Minibinder designs against a bacterial restriction-modification specificity protein

The target is a bacterial type I restriction modification DNA specificity domain-containing protein.

Target sequence: MRCSEDSLYNIAWLMGDETHNLYSLATWKNGLPFKKIDLAPAGLPVIKIAELNNGITGSTSYTNGVYSSDVYMTKGDYAFSWSGNPQTSIDIFKYSLPDGWLNQHIFKVTPDESIVDRSFFFFLMKALKPVFSAIATNKQTTGLGHITVADMKRMMVPIPSLNTQRRIATVLGHIQSEIENLNRTNGYLPA

Starting binder, the first template: MTKEERDEDFDIVSTALFMLYHILLSQGYSDKQAKAIIRIVAVKIHERYGLDNVQDFFKILDA

Computed backbone of the complex, before any changes:
């Protein structure tokens, strides 16, 4: 729907008992501004948007340093890339790579599980990607955009009870498995 | 199953399908493609979640 700027921040298609701003649903910790002098030929990978999209490659940087646990990534953690091309670089990721240190412009995101189910939160963030893209596009001047803490505080999200969230996430998890099965069956090309 | 339980189940599945629609759009699918995928998936979940008629969901989505 093409409405005023305020309509970009209203999530009308989501049911909920209570309305929260998006920022309040999690802890958001920005990665570190790794510089060339911080890097080493070996150690743990420095995780940038390229690694989130493409995995570990020959272009991946490494560091022998030890930093705050706030920016340490292990499998199952969530990362939210908040800067770059609004269509391709602003998104939530479920971390699936070896342990690593998070680079700047990406939040390590820890859902507040007293408010939101962890799986529900991931699906919510995926469903909000078109909203993030629209907000970032509305603000860009050079093809690059960003989602700020202020933007997330303006995003008002109706949140159902934890039990309801778990039921929704279960349905979405089952659906995702069905879609993956269909794609694997239809996309199989034996040599 | 009571009327309230059926209404709650519909709300759960409807919300899940609305979220899926937006997720599919974010992956580059067109409106038509996303709705086609949802129709296929809705058949799969009908028996599991007891939905009698997913047509009501598509009426809401198309509005």
């Amino acid at each position: 729907m093409r409405c005023s700027e305020d309509s970009l921040y209203n999530i009308a298609w989501l049911m909920g008992d209570e309305t929260h701003n998006l920022y309040s649903l999690a802890t958001w910790k920005n990665g570190l501004p790794f510089k060339k002098i911080d890097l080493a030929p070996a150690g743990l990978p420095v995780i940038k948007i390229a690694e989130l999209n493409n995995g570990i490659t020959g272009s991946t940087s490494y560091t022998n340093g030890v930093y705050s646990s706030d920016v340490y990534m292990t499998k199952g953690d969530y990362a939210f890339s908040w800067s770059g091309n609004p269509q391709t670089s602003i998104d939530i990721f479920k971390y699936s790579l070896p342990d690593g240190w998070l680079n700047q412009h990406i939040f390590k995101v820890t859902p507040d599980e007293s408010i939101v189910d962890r799986s529900f939160f991931f699906f919510l963030m995926k469903a909000l990607k078109p909203v993030f893209s629209a907000i970032a596009t509305n603000k860009q001047t050079t093809g690059l955009g960003h989602i700020t803490v202020a933007d997330m505080k303006r995003m008002m999200v109706p949140i159902p009870s934890l039990n309801t969230q778990r039921r929704i996430a279960t349905v979405l998890g089952h659906i995702q498995s069905e879609i993956e099965n269909l794609n694997r069956t239809n996309g199989y090309l034996p040599a | 199953m009571t009327k309230e339980e059926r209404d709650e189940d519909f709300d759960i599945v409807s919300t899940a399908l609305f979220m899926l629609y937006h997720i599919l759009l974010s992956q580059g699918y067109s409106d038509k493609q996303a709705k086609a995928i949802i129709r296929i998936v809705a058949v799969k979940i009908h028996e599991r979640y007891g939905l009698d008629n997913v047509q009501d969901f598509f009426k809401i989505l198309d509005a």

Structures and outcomes alike are computed: a prediction, rather than an assay, decides how each design fares.

What does I23E/K44Y do to the starting binder? The modelled interface deteriorates sharply, and the binder cannot be placed reliably. In the template, I23 on helix 1 lies against target F123, K126 and A127, while K44 on helix 2 only grazes target E178. Putting a charge in the largely nonpolar site at 23 is the likelier problem, though neither edit is tested alone.

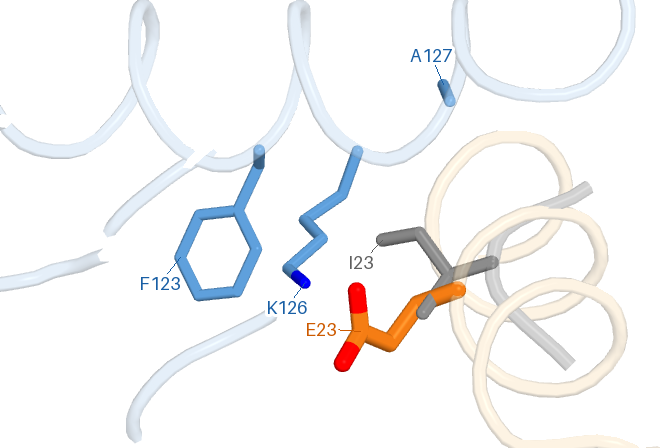
I23E beside target F123, K126 and A127, with the old side chain gray, the new one orange and target residues blue. The close-ups each come from a single predicted structure, whose polar contacts are dashed; only those that persist from model to model count as bonds in the text.

How does A16Y fare? The modelled interface deteriorates severely, again leaving no dependable placement. Binder A16, midway along helix 1, rests its methyl group against target V171 and L172. The helices probably approach too closely here to admit a tyrosine ring.

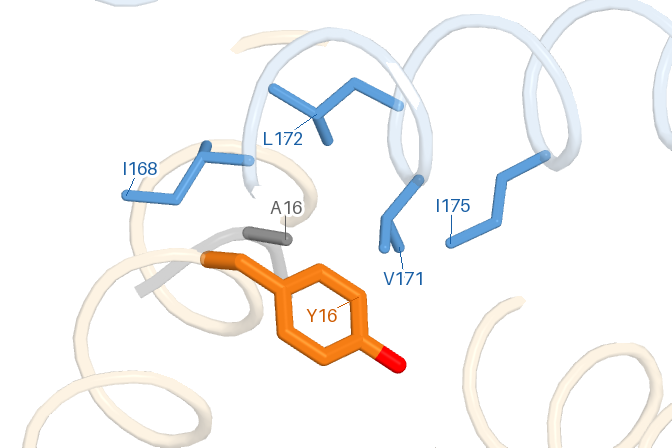
A16Y with target I168, V171, L172 and I175.

What follows from S14A/R48K? The modelled interface is essentially unchanged, and the template stays. Neither serine nor alanine at 14 on helix 1 keeps steady contact with the target. On helix 2, R48 brushes target H174 and lysine forms a hydrogen bond to it, with no evident benefit.

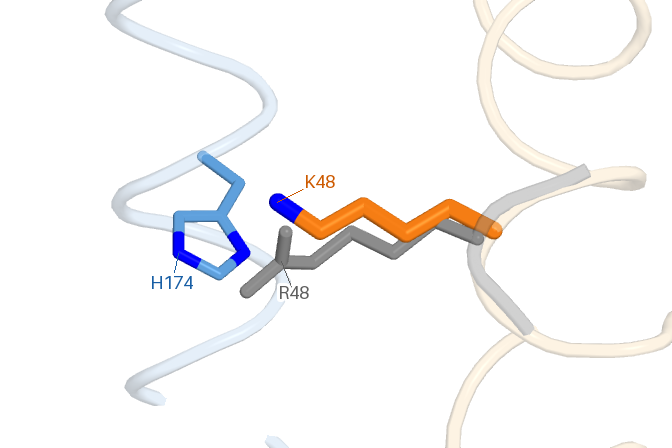
R48K with target H174.

What happens with T15F? The modelled interface deteriorates. Binder T15 on helix 1 touches target M15 and I168; phenylalanine keeps both and also reaches target F120, P158 and P160. These added contacts do not explain the decline, although the ring may crowd the site.

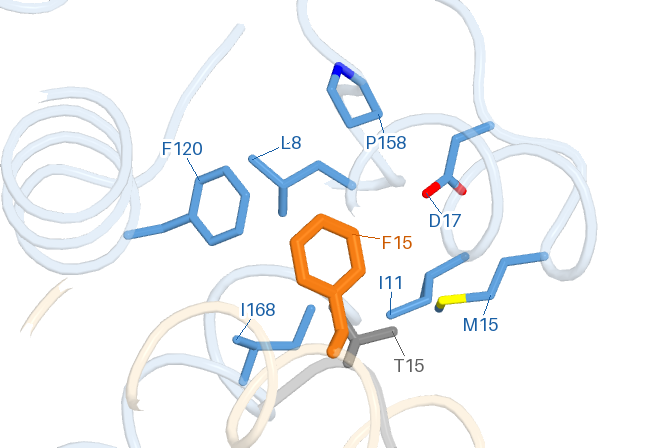
T15F among target residues including M15, F120, P158 and I168.

Where does E8L/Y49E lead? Here the modelled interface deteriorates. Leucine at 8 on helix 1 gives up a salt bridge to target R167 for glancing contact with it and target T164. On helix 2, Y49 leans on target V171, whereas glutamate only skims target H174. Losing either the charge pairing or the nonpolar contact could be responsible.

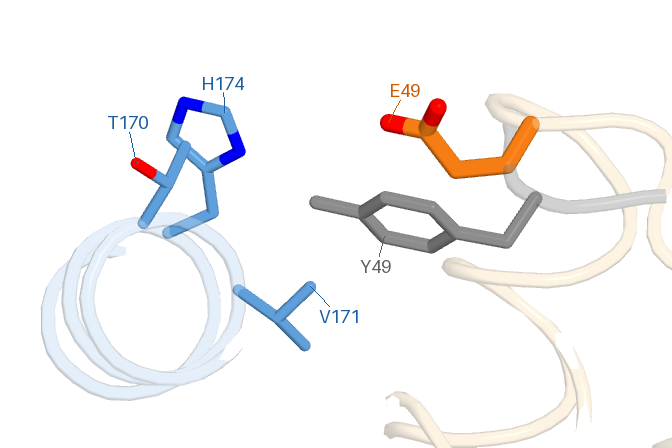
Y49E with target T170, V171 and H174.

How does I12L/I45W compare with the template? Its modelled interface deteriorates. Leucine at 12 on helix 1 retains target R167 and I168 but loses T164. On helix 2, I45 scarcely reaches target I175, while tryptophan covers target V171, H174 and I175. Binder Y49 loses its contact with V171, so the large ring may displace a useful neighbour, but the two edits cannot be separated.

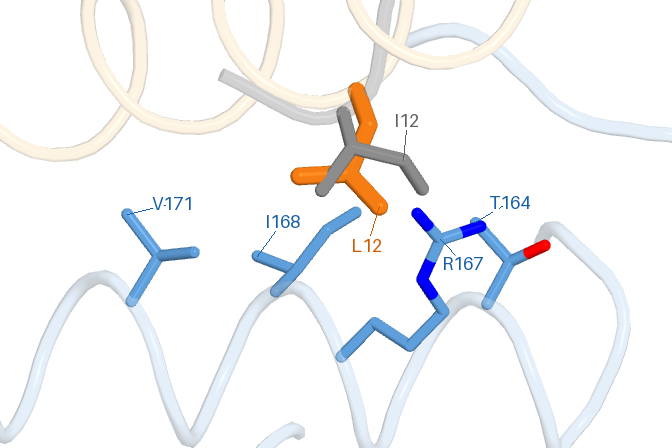
I12L with target T164, R167, I168 and V171.

What is the effect of D9L? The modelled interface improves greatly, and this design becomes the template. Binder D9 on helix 1 forms a salt bridge with target R167, which leucine hardly touches. The gains appear elsewhere: binder L17, I40 and I45 now meet target I175, L182 and H174, respectively. Binder E8 already pairs with R167, so the second acid may be dispensable, and leucine, which favors helices more than aspartate does, may help the binder seat better.

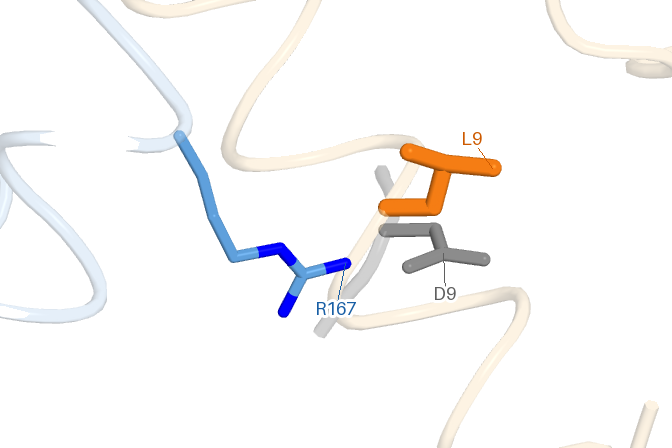
D9L with target R167.

What does A16W/S26N do to this template? The modelled interface deteriorates steeply, with no trustworthy arrangement of the complex. In the template, A16 sits against target V171 and L172, and S26, at the end of helix 1, against target K129 and P130. The resemblance to A16Y suggests too much bulk at 16, though asparagine may contribute.

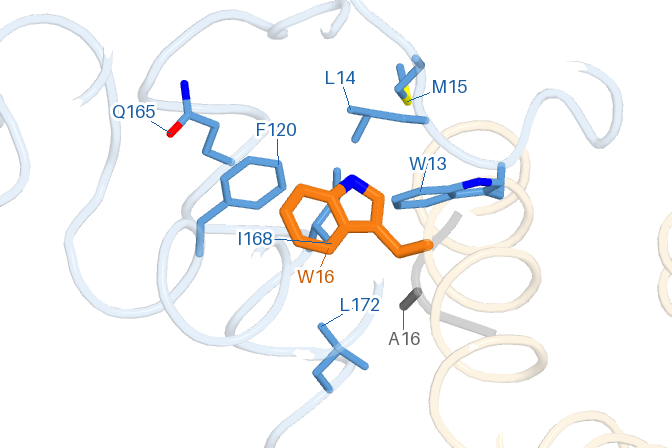
A16W laid onto the template's pose, with target residues including W13, F120, I168 and L172.

And T15V/S26D? The modelled interface deteriorates markedly. Valine, lacking threonine's hydroxyl, keeps target M15 and I168 but loses L14. Aspartate at 26 gains a salt bridge to target K129 and leaves P130, while binder H22 loses its hydrogen bond to target W13. Either edit might shift helix 1 in a way the new charge pair cannot offset.

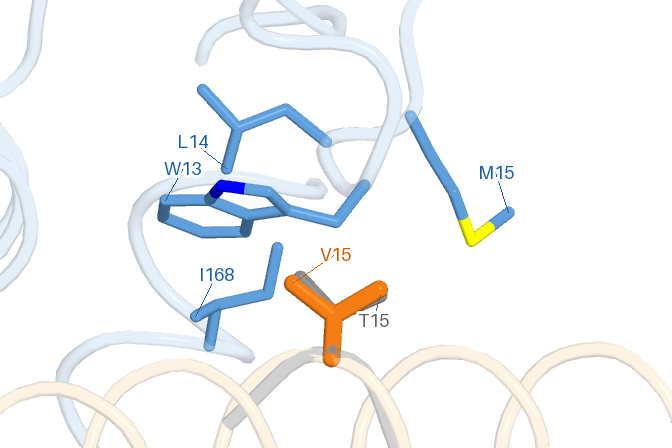
T15V with target W13, L14, M15 and I168.

What comes of L17M? The modelled interface holds level, so the template is kept. Leucine and methionine both touch target I175 from helix 1, suggesting that either medium-sized nonpolar side chain serves.

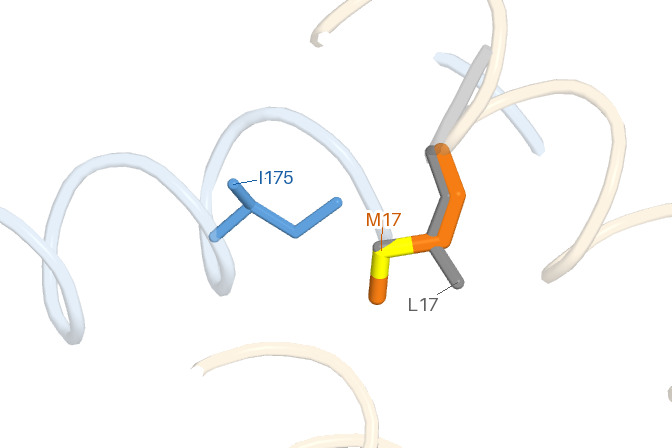
L17M with target I175.

How does L9F/I12T turn out? The modelled interface deteriorates by a wide margin. Phenylalanine at 9 loses leucine's faint contact with target R167, while threonine at 12 still meets target R167 and I168. Binder M19 gains target L14, but binder T15 loses target L14 and M15, and binder L17 loses target I175. A small polar residue may suit position 12 poorly, or the ring at 9 may disturb the helix's seating.

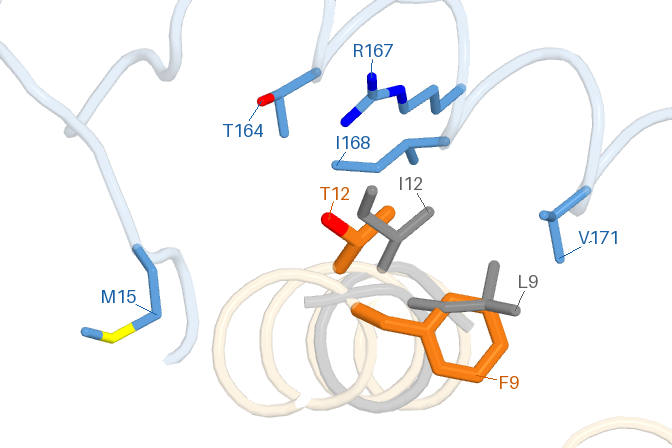
I12T and L9F with target M15, T164, R167, I168 and V171.

What happens with L20W/S26G? The modelled interface improves, and both edits pass into the template. Binder L20 on helix 1 touches target I175 and I179; tryptophan adds target F123, L172 and Q176, with a hydrogen bond to the L172 backbone. Glycine trades serine's contacts with target K129 and P130 for a hydrogen bond from its own backbone to K129.

Binder M19, L24 and V41 also gain target L14, I179 and E178, respectively, while binder T15 loses target L14 and binder F18 loses target W13. Filling more space between the target's helices is a plausible benefit, but the credit belongs to the pair.

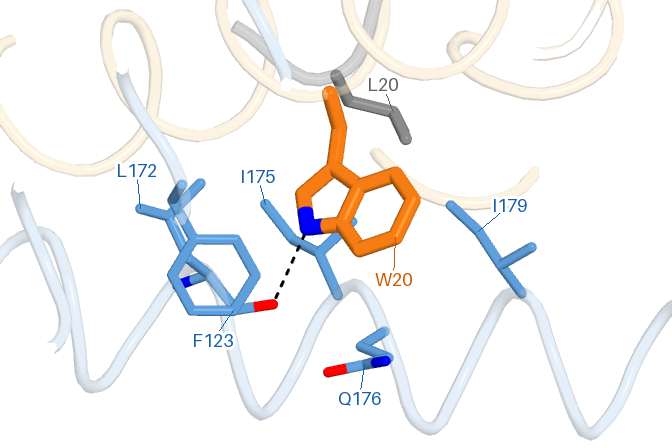
L20W with target F123, L172, I175, Q176 and I179.

Where does E8K/I12M stand? The modelled interface is about the same, and neither edit is kept. Lysine replaces the salt bridge to target R167 with a hydrogen bond to target T164. Methionine retains target R167 and I168 and adds T164, while binder M19 loses target W13. The salt bridge seems replaceable in this setting.

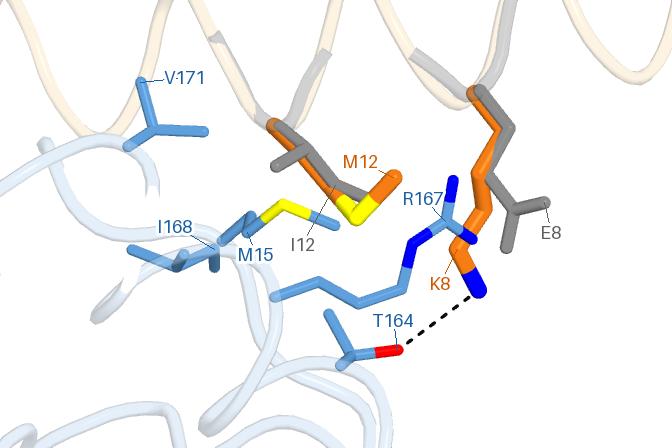
I12M and E8K with target M15, T164, R167, I168 and V171.

What about I12V/H22Q? The modelled interface neither improves nor deteriorates appreciably, so the template stands. The smaller valine still reaches target R167 and I168. Glutamine at 22 on helix 1 stays against target W13 and A127 without histidine's hydrogen bond to W13, and binder F18 regains contact with W13. That bond appears not to be essential.

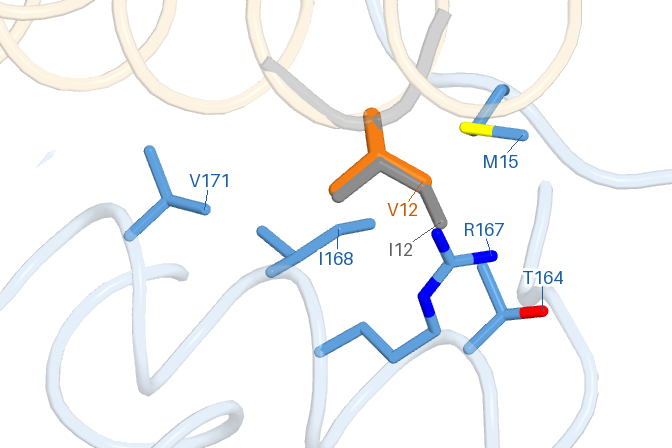
I12V with target M15, T164, R167, I168 and V171.

How does H22W/Y49D fare? The modelled interface is comparable, and the edits are left behind. Tryptophan keeps target W13 and A127 and adds P130, but lacks the hydrogen bond to W13. Aspartate at 49 loses tyrosine's hydrogen bond to target H174 and most contact with V171, while binder I37 gains target I179. Gains and losses may cancel.

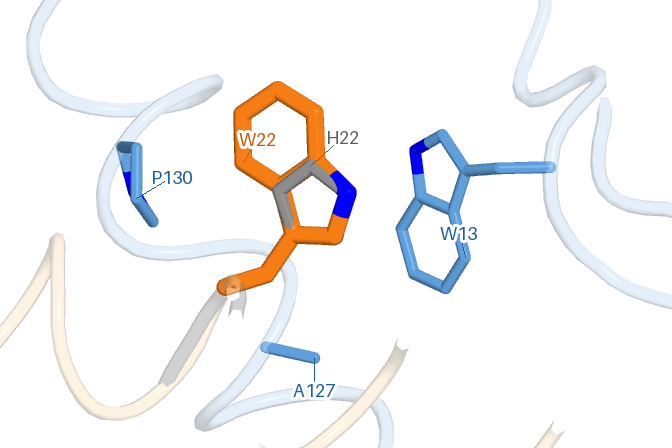
H22W with target W13, A127 and P130.

What does I12W do? It leaves the modelled interface about even and is not adopted. Tryptophan meets target R167 and I168 as isoleucine does. Binder F18 gains target W13 as binder M19 loses it, binder T15 loses target M15, and binder E8 loses its salt bridge. Position 12 apparently accommodates bulk through some rearrangement.

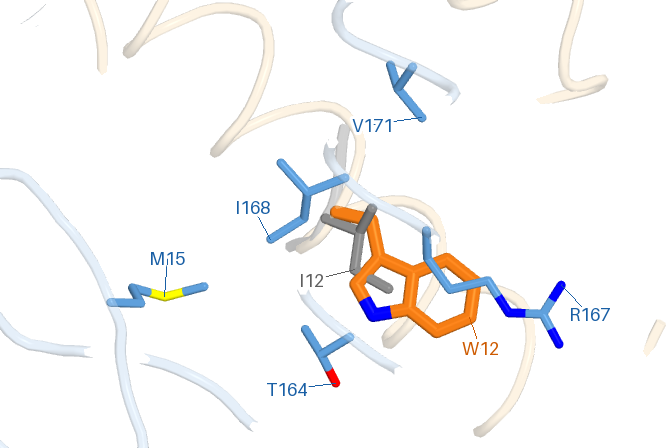
I12W with target M15, T164, R167, I168 and V171.

What follows from W20Q/Q55N? The modelled interface shows little net change, and the template remains. Glutamine at 20 keeps target I175 and I179 and hydrogen bonds to Q176, but gives up F123 and L172. Binder I37 gains target I179 as binder L24 loses it. Position 55 on helix 3 has no lasting target contact either way. This cautions against attributing the L20W/S26G gain to tryptophan's bulk alone.

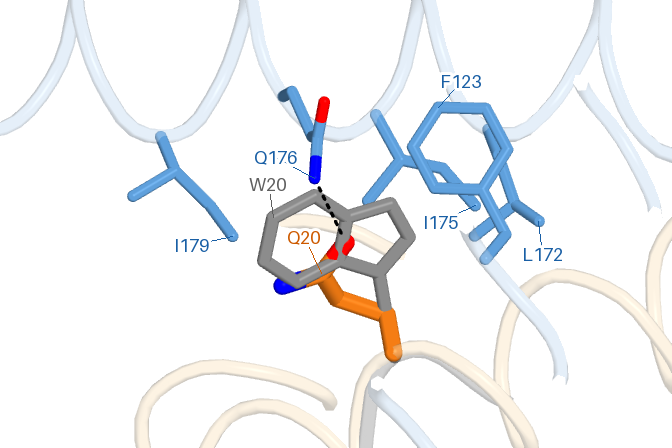
W20Q with target F123, L172, I175, Q176 and I179.

What is the result of R48T? The modelled interface stays much as it is, and the edit is not retained. Binder R48 lies against target H174, whereas the shorter threonine has no stable contact, so this interaction probably matters little.

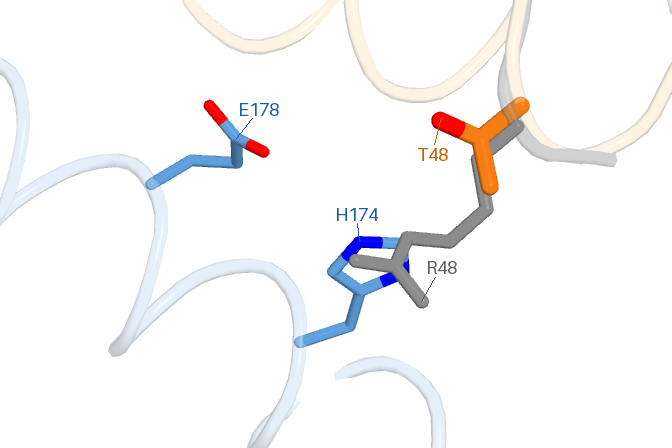
R48T with target H174 and E178.

The best design overall carries D9L/L20W/S26G. Its modelled interface is confidently predicted and improves greatly on the start.

Final sequence: MTKEERDELFDIVSTALFMWYHILLGQGYSDKQAKAIIRIVAVKIHERYGLDNVQDFFKILDA

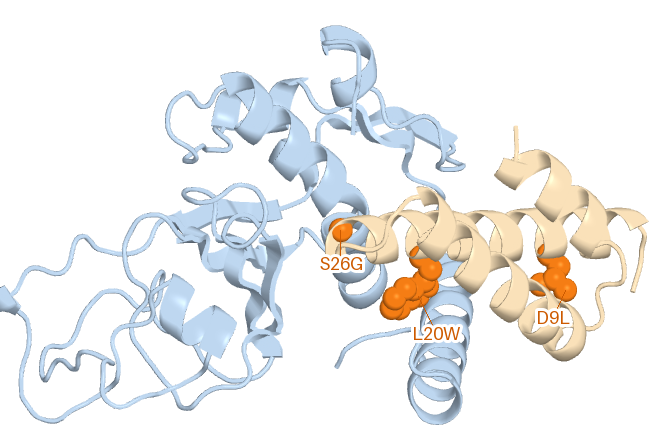
The whole final complex, with the target pale blue, the binder pale orange and side chains that differ from the start as orange spheres.

What does this target want from a binder? The predictions favor a largely nonpolar face on helix 1. Binder I12, T15, A16, M19, W20 and I23 cover a target surface formed by W13 to M15, F120 to A127, and R167 to I179. Helix 2 supports it, with binder V41, I45 and Y49 along target V171 to E178.

The clearest preferences in the binder are leucine over aspartate at 9, small alanine at 16 and threonine over phenylalanine at 15. Tryptophan at 20 with glycine at 26 is favored, although glutamine at 20 does about as well. Isoleucine at 23 seems worth keeping. Position 12 accepts nonpolar side chains of several sizes, 17 takes leucine or methionine, and 22 and 48 appear tolerant.

The predictions argue against aromatic rings at binder positions 15 and 16 and, less certainly because they come with other edits, against acids at 23 or 26, threonine at 12, phenylalanine at 9 and tryptophan at 45. Extra contacts or an added salt bridge do not by themselves mean stronger predicted binding.